Editing a minibinder against a Thermus SPOR domain-containing protein

The target was a SPOR domain-containing protein from an unclassified Thermus, possibly just one domain of it: MNTVHEMGLRAHQAEAVRKRLKGMGYQVDVAQRRHSVEAWAIYDGRTVGYGSGRDALEALRSLAGDLGVEVQP

The starting design was an 88-residue minibinder: MKNYLDESAKGLSLDEQVDVALKKLKELYEKHKGEKNAKRAYEEAVRKVKKKQERYRAFEKNGIPIPPAFLLQYLNYVLRRFVRGASQ

Modelled complex:
């Protein structure tokens, strides 16, 4: 699937999305499932967004879109 | 970053904000319908708005009101993506 180098790049990109959302004031949770990764955004104690994907990067990009937040591809 | 919906829409109810967004989306569709992916982009944008409406209704029903600014931000995001997507 992904090489170790590609996995490292995707993890770095995922952290960038996570940091961007945190910088906007969201608490961001990510959980590994059996066949997917899920992500949530919490704001002022409320879950306000949800995303999912095959890995953390896809899940966090999905979450950003659910929040209406523009992120770099 | 362009916002197609007026900020005053934050004073409206959930369903009213969605109605305003769908009316604006229709106006944008009419302006852009000659572009090659306008119909597909329009249908996708309607679907996203309706799905978000359903989700936020569930939050309100369960006593977890979502700030109006979050919905307005999302609706403006969908309208921007429609305009970009219509020409792609």
């Amino acid at each position: 699937m992904n090489t170790v180098h590609e996995m490292g790049l995707r993890a770095h990109q995922a952290e960038a999305v996570r940091k961007r959302l945190k910088g906007m004031g969201y608490q961001v949770d990510v959980a590994q499932r059996r066949h997917s990764v899920e992500a949530w955004a919490i704001y002022d104690g409320r879950t306000v967004g949800y995303g999912s994907g095959r890995d953390a990067l896809e899940a966090l990009r999905s979450l950003a879109g659910d929040l209406g937040v523009e992120v770099q591809p | 970053m362009k916002n197609y919906l007026d900020e005053s829409a934050k004073g409206l109810s959930l369903d009213e904000q969605v109605d305003v967004a769908l009316k604006k989306l229709k106006e944008l569709y009419e302006k852009h319908k000659g572009e090659k992916n306008a119909k597909r982009a329009y249908e996708e944008a309607v679907r996203k708005v309706k799905k978000k409406q359903e989700r936020y209704r569930a939050f309100e029903k369960n006593g977890i009101p979502i700030p109006p600014a979050f919905l307005l931000q999302y609706l403006n995001y969908v309208l921007r993506r429609f305009v970009r997507g219509a020409s792609q």

The site combined a helix end (Gly65, Asp66, Leu67), the loop after it (Gly68 to Glu70), loop residue Tyr26, and strand residues including Tyr43 and Arg46 to Val48. The binder faced it mainly with helices 3 and 4, offering positive charges to the two acids and aromatic rings to the surrounding surface. All structures and binding effects here were model predictions, and experiments might disagree.

Each trial was compared with the parent sequence, the best design up to that point. Edited residues always belong to the binder.

Trial 1 changed Pro65 to Glu and was predicted to be harmless. This loop proline only grazed target Arg46, and the glutamate only grazed target Tyr43. Small packing gains elsewhere brought no net benefit, and the edit was not kept.

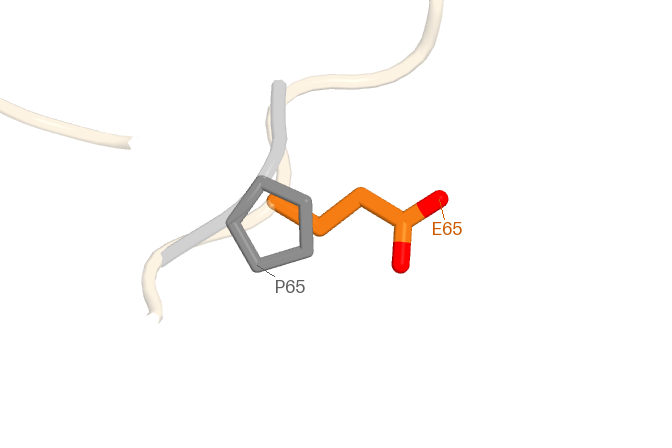
Pro65 to Glu, with the old side chain gray and the new one orange; target residues, blue in these close-ups, are too distant to appear. The close-ups each come from a single predicted structure, whose polar contacts are dashed; some don't hold up in repeat predictions, and the text doesn't count them.

Trial 2 combined Met1 to Leu, Tyr56 to Leu and Tyr74 to Asp, and was inferior by the score. Met1 had rested on target Glu70, Tyr56 had brushed target Val48, and Tyr74 had lain against target Asp66. The variant could not be placed reliably. Repulsion between the two aspartates was one possible cause.

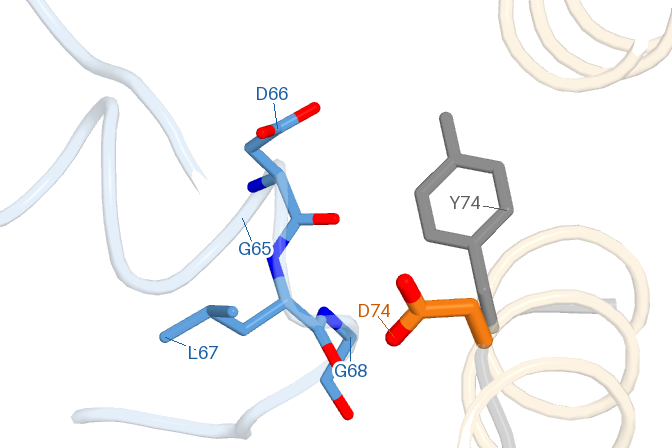
Tyr74 to Asp, overlaid on the parent's pose, with target Gly65 to Gly68.

In trial 3, Phe70 to His, Tyr74 to Phe and Tyr77 to Ala were together predicted to be harmful. These helix 4 rings had covered much of the site: Phe70 on target Tyr26, Tyr43 and Val48, Tyr74 on target Asp66, and Tyr77 on target Gly65, Gly68 and Glu70. No dependable pose remained, perhaps because histidine is more polar and alanine far smaller.

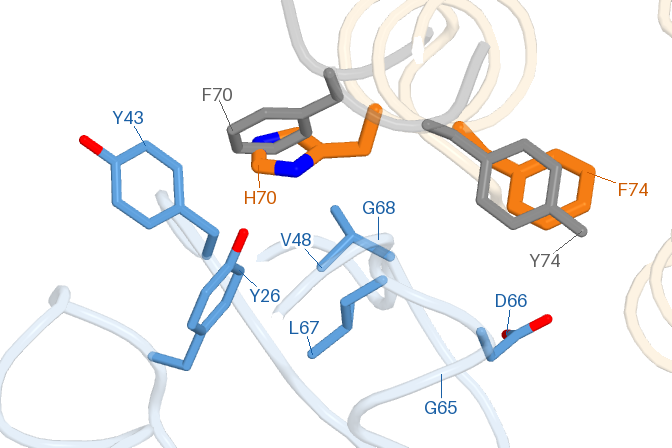
Phe70 to His and Tyr74 to Phe, with target Tyr26, Tyr43, Val48 and Asp66.

Trial 4 made Ile66 to Leu, Tyr77 to Gln and Arg84 to Lys, giving a variant inferior by the score. Loop residue Ile66 had only skimmed target Val48, whereas Arg84 had formed a salt bridge with target Glu70. Lysine kept that charge, but glutamine lacked the flat face of Tyr77. The pose became uncertain, and no single edit could be blamed.

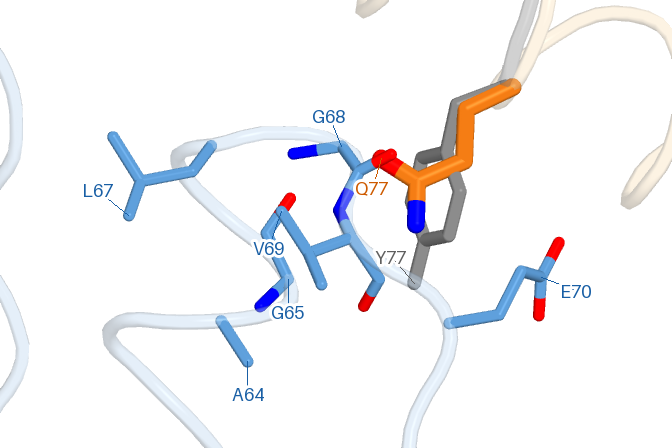
Tyr77 to Gln, overlaid on the parent's pose, with target Gly65, Gly68 and Glu70.

Gln73 to Arg, Tyr77 to Asn and Val83 to Leu, in trial 5, were jointly predicted to be harmful. In helix 4, Gln73 had hydrogen-bonded to the backbone of target Leu67, while Val83 had no lasting contact. The ring at 77 was gone again, but without a trustworthy pose the effects could not be separated.

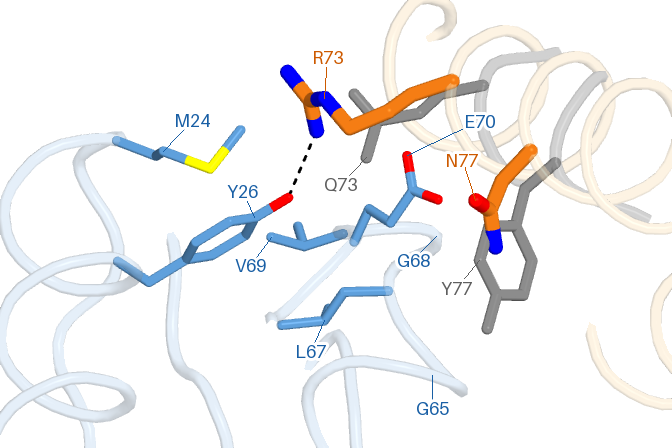
Gln73 to Arg and Tyr77 to Asn, with target Met24, Tyr26 and Leu67 to Glu70.

Trial 6, Ile64 to Pro with Pro67 to Ala, was inferior by the score. Ile64 had leaned on target Arg46, and Pro67 had no steady partner. Proline restricts the backbone, so moving it may have reshaped this loop; the variant's placement was unresolved.

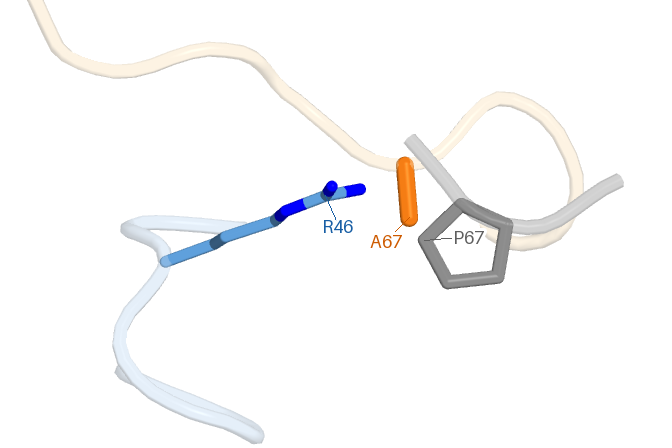
Pro67 to Ala, with target Arg46.

For trial 7, Phe59 to Trp, Tyr77 to Met and Arg84 to Lys, the predicted effect was harmful. Phe59, in helix 3, had lightly touched target Thr47. No clear pose emerged. Tryptophan's bulk, methionine's flexibility over the target glycines, or a shorter reach to target Glu70 could each have contributed.

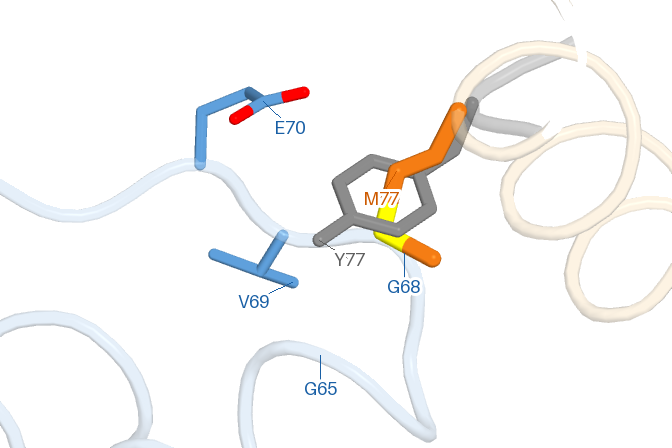
Tyr77 to Met, with target Gly65 and Gly68 to Glu70.

Trial 8 paired Tyr77 to Gln with Arg80 to Phe and was inferior by the score. Both helix 4 residues had met target Glu70, the tyrosine by packing and the arginine through a salt bridge. Removing that ring and that charge together left no credible pose.

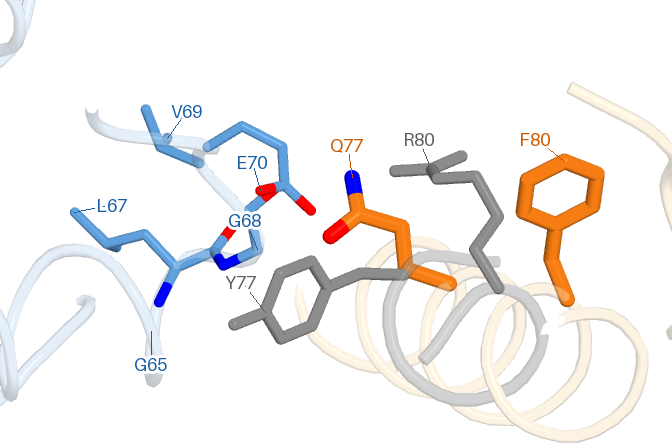
Tyr77 to Gln and Arg80 to Phe, with target Gly65 and Leu67 to Glu70.

Lys52 to Arg and Tyr74 to Phe made up trial 9, which was predicted to be harmful. Lys52, in helix 3, had made a salt bridge and a backbone hydrogen bond with target Asp66, where Tyr74 also packed. Charge and ring were both preserved, yet the pose became unreliable, suggesting that the lysine's shape or the tyrosine's hydroxyl mattered.

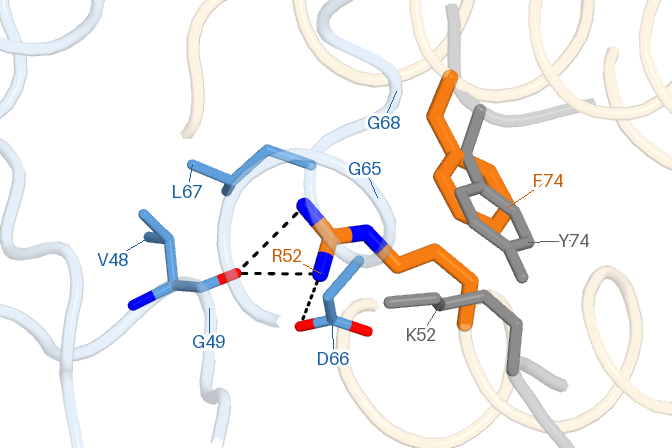
Lys52 to Arg and Tyr74 to Phe, with target Val48 and Gly65 to Gly68.

Trial 10 introduced Lys52 to Leu, Phe70 to Arg and Tyr77 to Phe, and proved inferior by the score. Leucine could not pair with target Asp66, arginine brought charge to the largely nonpolar patch of target Tyr26, Tyr43 and Val48, and position 77 lost its hydroxyl. Any of these might explain the doubtful pose.

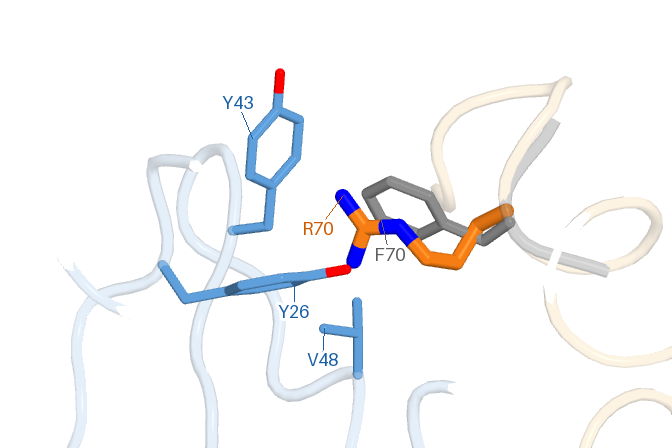
Phe70 to Arg, overlaid on the parent's pose, with target Tyr26, Tyr43 and Val48.

In trial 11, Arg80 to Glu alone was predicted to be harmful. It replaced the salt-bridge partner of target Glu70 with a like charge, and no firm placement was found. Lost attraction, probably compounded by repulsion, was the natural reading.

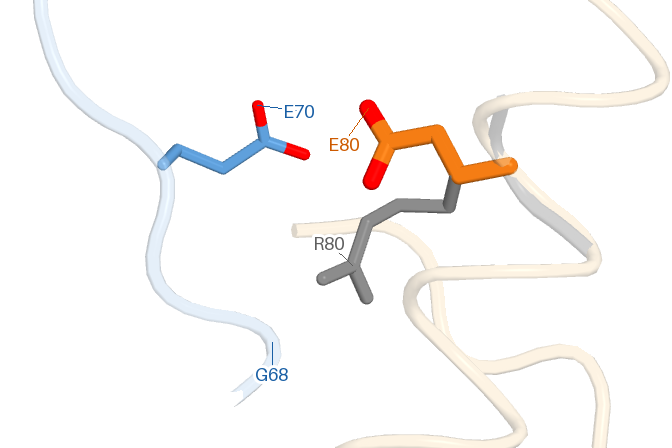
Arg80 to Glu, overlaid on the parent's pose, with target Gly68 and Glu70.

Trial 12, Tyr74 to Arg with Arg84 to His, was inferior by the score and gave no settled pose. A positive charge replaced the ring beside target Asp66, while the shorter, mostly neutral histidine was unlikely to sustain the bridge to target Glu70. None of trials 2 to 12 was carried forward.

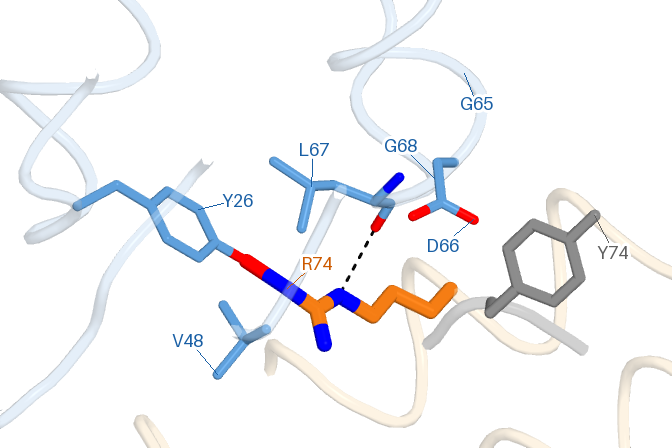
Tyr74 to Arg, with target Tyr26, Val48 and Gly65 to Gly68.

Trial 13 combined Gln73 to Arg, Leu79 to Ala and Ser87 to Ala, and was far superior by the score. Arg73 kept the hydrogen bond to the backbone of target Leu67, added one to target Tyr26, and packed against target Met24, Gly68 and Val69. Binder Phe59 also settled onto target Val48. Positions 79 and 87 had no steady contacts before or after, so arginine's long reach was the likeliest cause, though it was not tested alone. Unlike in trial 5, Tyr77 was intact. All three edits entered the parent sequence.

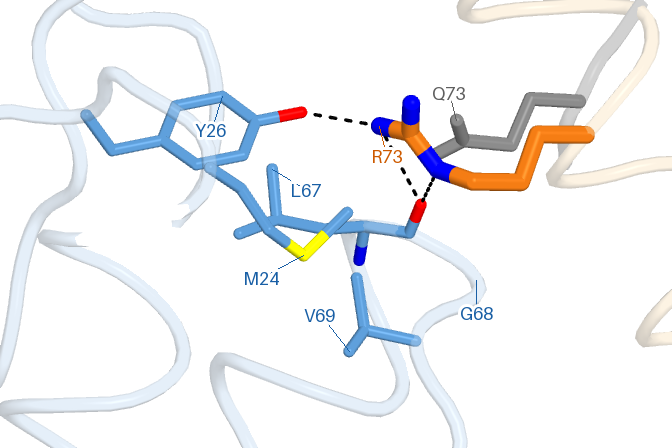
Gln73 to Arg, with target Met24, Tyr26 and Leu67 to Val69.

Glu7 to Asp and Ile66 to Leu, in trial 14, were predicted to be helpful, and both were kept. Position 7, in helix 1, stayed off the interface. Ile66 by now packed against target Val48, and leucine did likewise, so the contacts did not explain the gain.

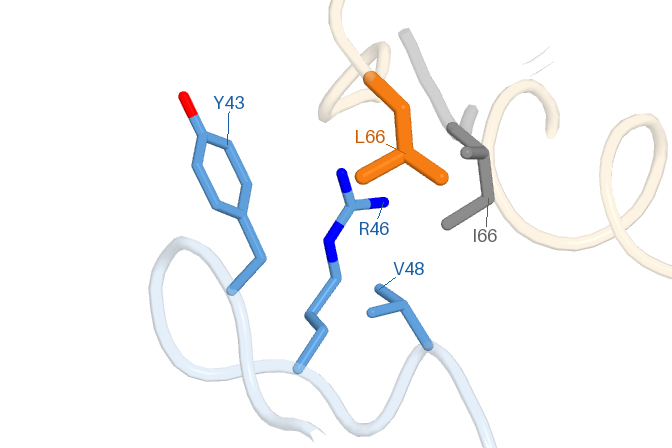
Ile66 to Leu, with target Tyr43, Arg46 and Val48.

Trial 15, Tyr77 to Val, was far inferior by the score and was discarded. The ring had spanned target Gly65, Gly68, Val69 and Glu70; with valine, the pose could not be established. Glycines leave backbone exposed for a flat ring to lie on, and a short, branched side chain probably could not cover it.

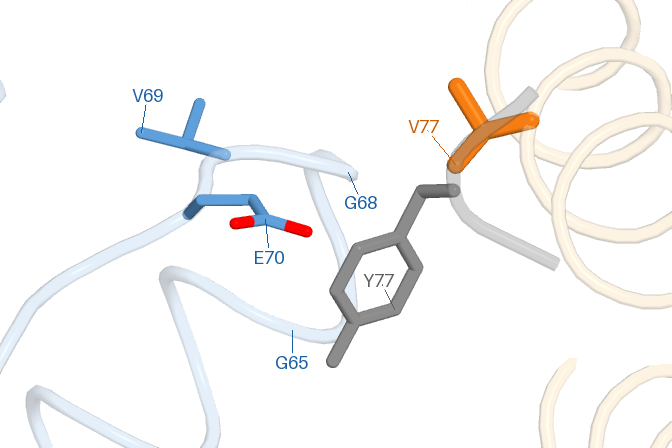
Tyr77 to Val, with target Gly65 and Gly68 to Glu70.

Trial 16 changed Ala69 to Glu, which was predicted to be helpful and joined the parent sequence. Neither residue made a steady target contact from this spot early in helix 4. Glutamate can stabilize the start of a helix, but that explanation was conjecture.

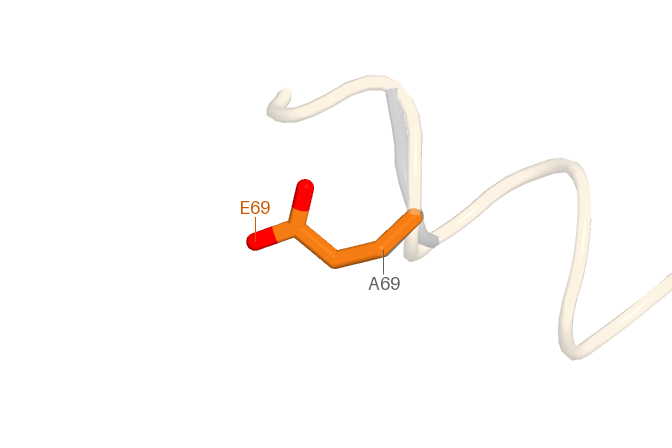
Ala69 to Glu, with no target residue near enough to draw.

Trial 17 returned to Pro65 to Glu and was level by the score, so the proline stayed. Neither side chain held the target. Binder Arg55 traded a backbone hydrogen bond with target Thr47 for one with Val48 and a salt bridge with Asp66, while binder Phe59 left target Arg46. These shifts apparently balanced out.

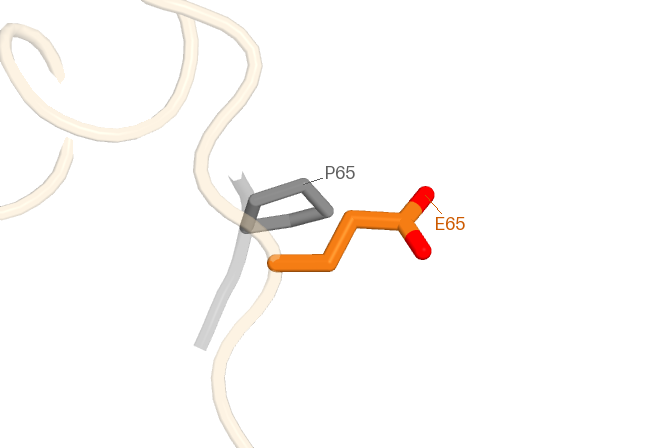
Pro65 to Glu, with no target residue in range.

In trial 18, Leu66 to Ile was predicted to be very harmful and was dropped. Packing on target Val48 dwindled to a graze. Binder Arg55 again left target Thr47 for Asp66, and binder Phe59 lost target Arg46. Leucine branches farther from the backbone, which probably suited this spot, and the reversal suggested it had driven the gain in trial 14.

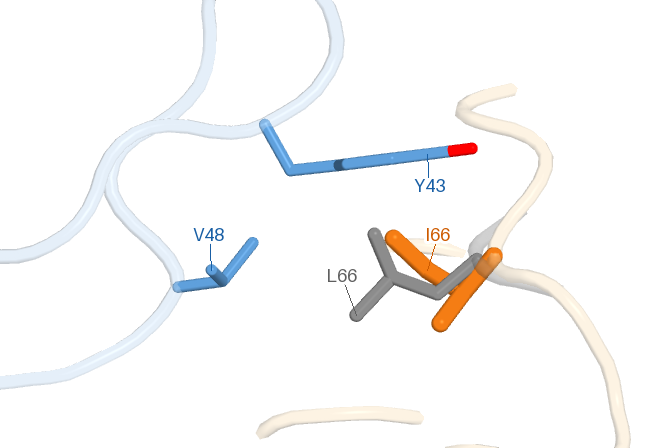
Leu66 to Ile, with target Tyr43 and Val48.

Trial 19, Arg80 to Leu, was far inferior by the score and was not retained. Leucine still touched target Glu70 but could form no salt bridge. Binder Arg55 also lost its bond to target Thr47, and binder Arg73 its packing on target Gly68. Together with trial 11, this implied a need for positive charge here.

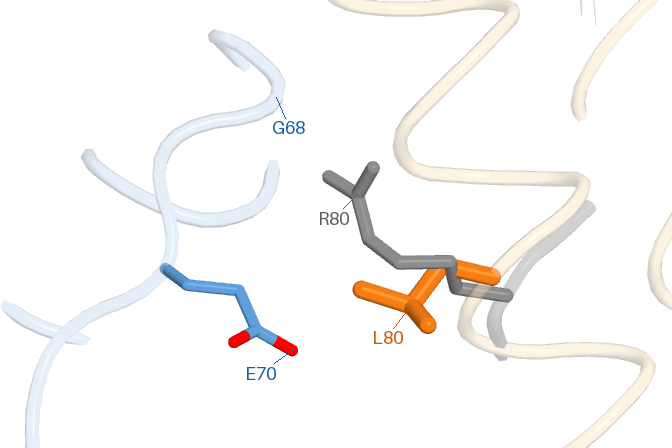
Arg80 to Leu, with target Gly68 and Glu70.

The best design overall came from trial 16: MKNYLDDSAKGLSLDEQVDVALKKLKELYEKHKGEKNAKRAYEEAVRKVKKKQERYRAFEKNGIPLPPEFLLRYLNYVARRFVRGAAQ

It carried Glu7 to Asp, Ile66 to Leu, Ala69 to Glu, Gln73 to Arg, Leu79 to Ala and Ser87 to Ala. It was far superior to the start by the score, with a confidently modelled interface.

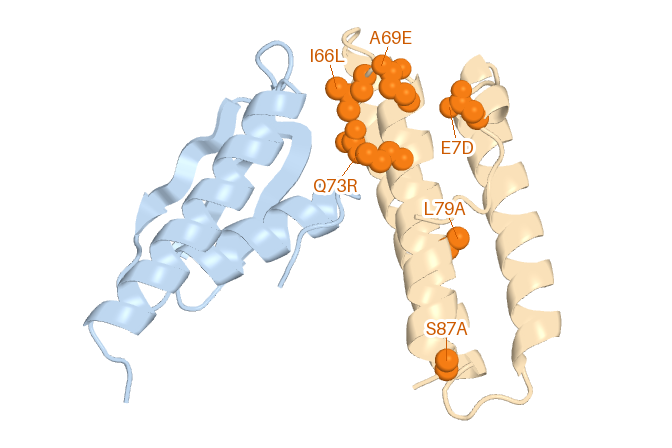
The final complex, target pale blue and binder pale orange, with side chains that differ from the start as orange spheres.

The predictions favored, on single-edit evidence, binder Tyr77 lying over the target glycines, Arg80 pairing with target Glu70, Leu66 against target Val48, and Glu69 outside the contacts. Support from combined edits was less direct for binder Arg73 reaching target Tyr26 and Leu67, Phe70 on the target tyrosines, Lys52 and Tyr74 at target Asp66, and Arg84 at target Glu70. They argued against losing the tyrosine at 77, putting an acidic or hydrophobic residue at 80, or using isoleucine at 66, where even a change of branching carried a large predicted cost.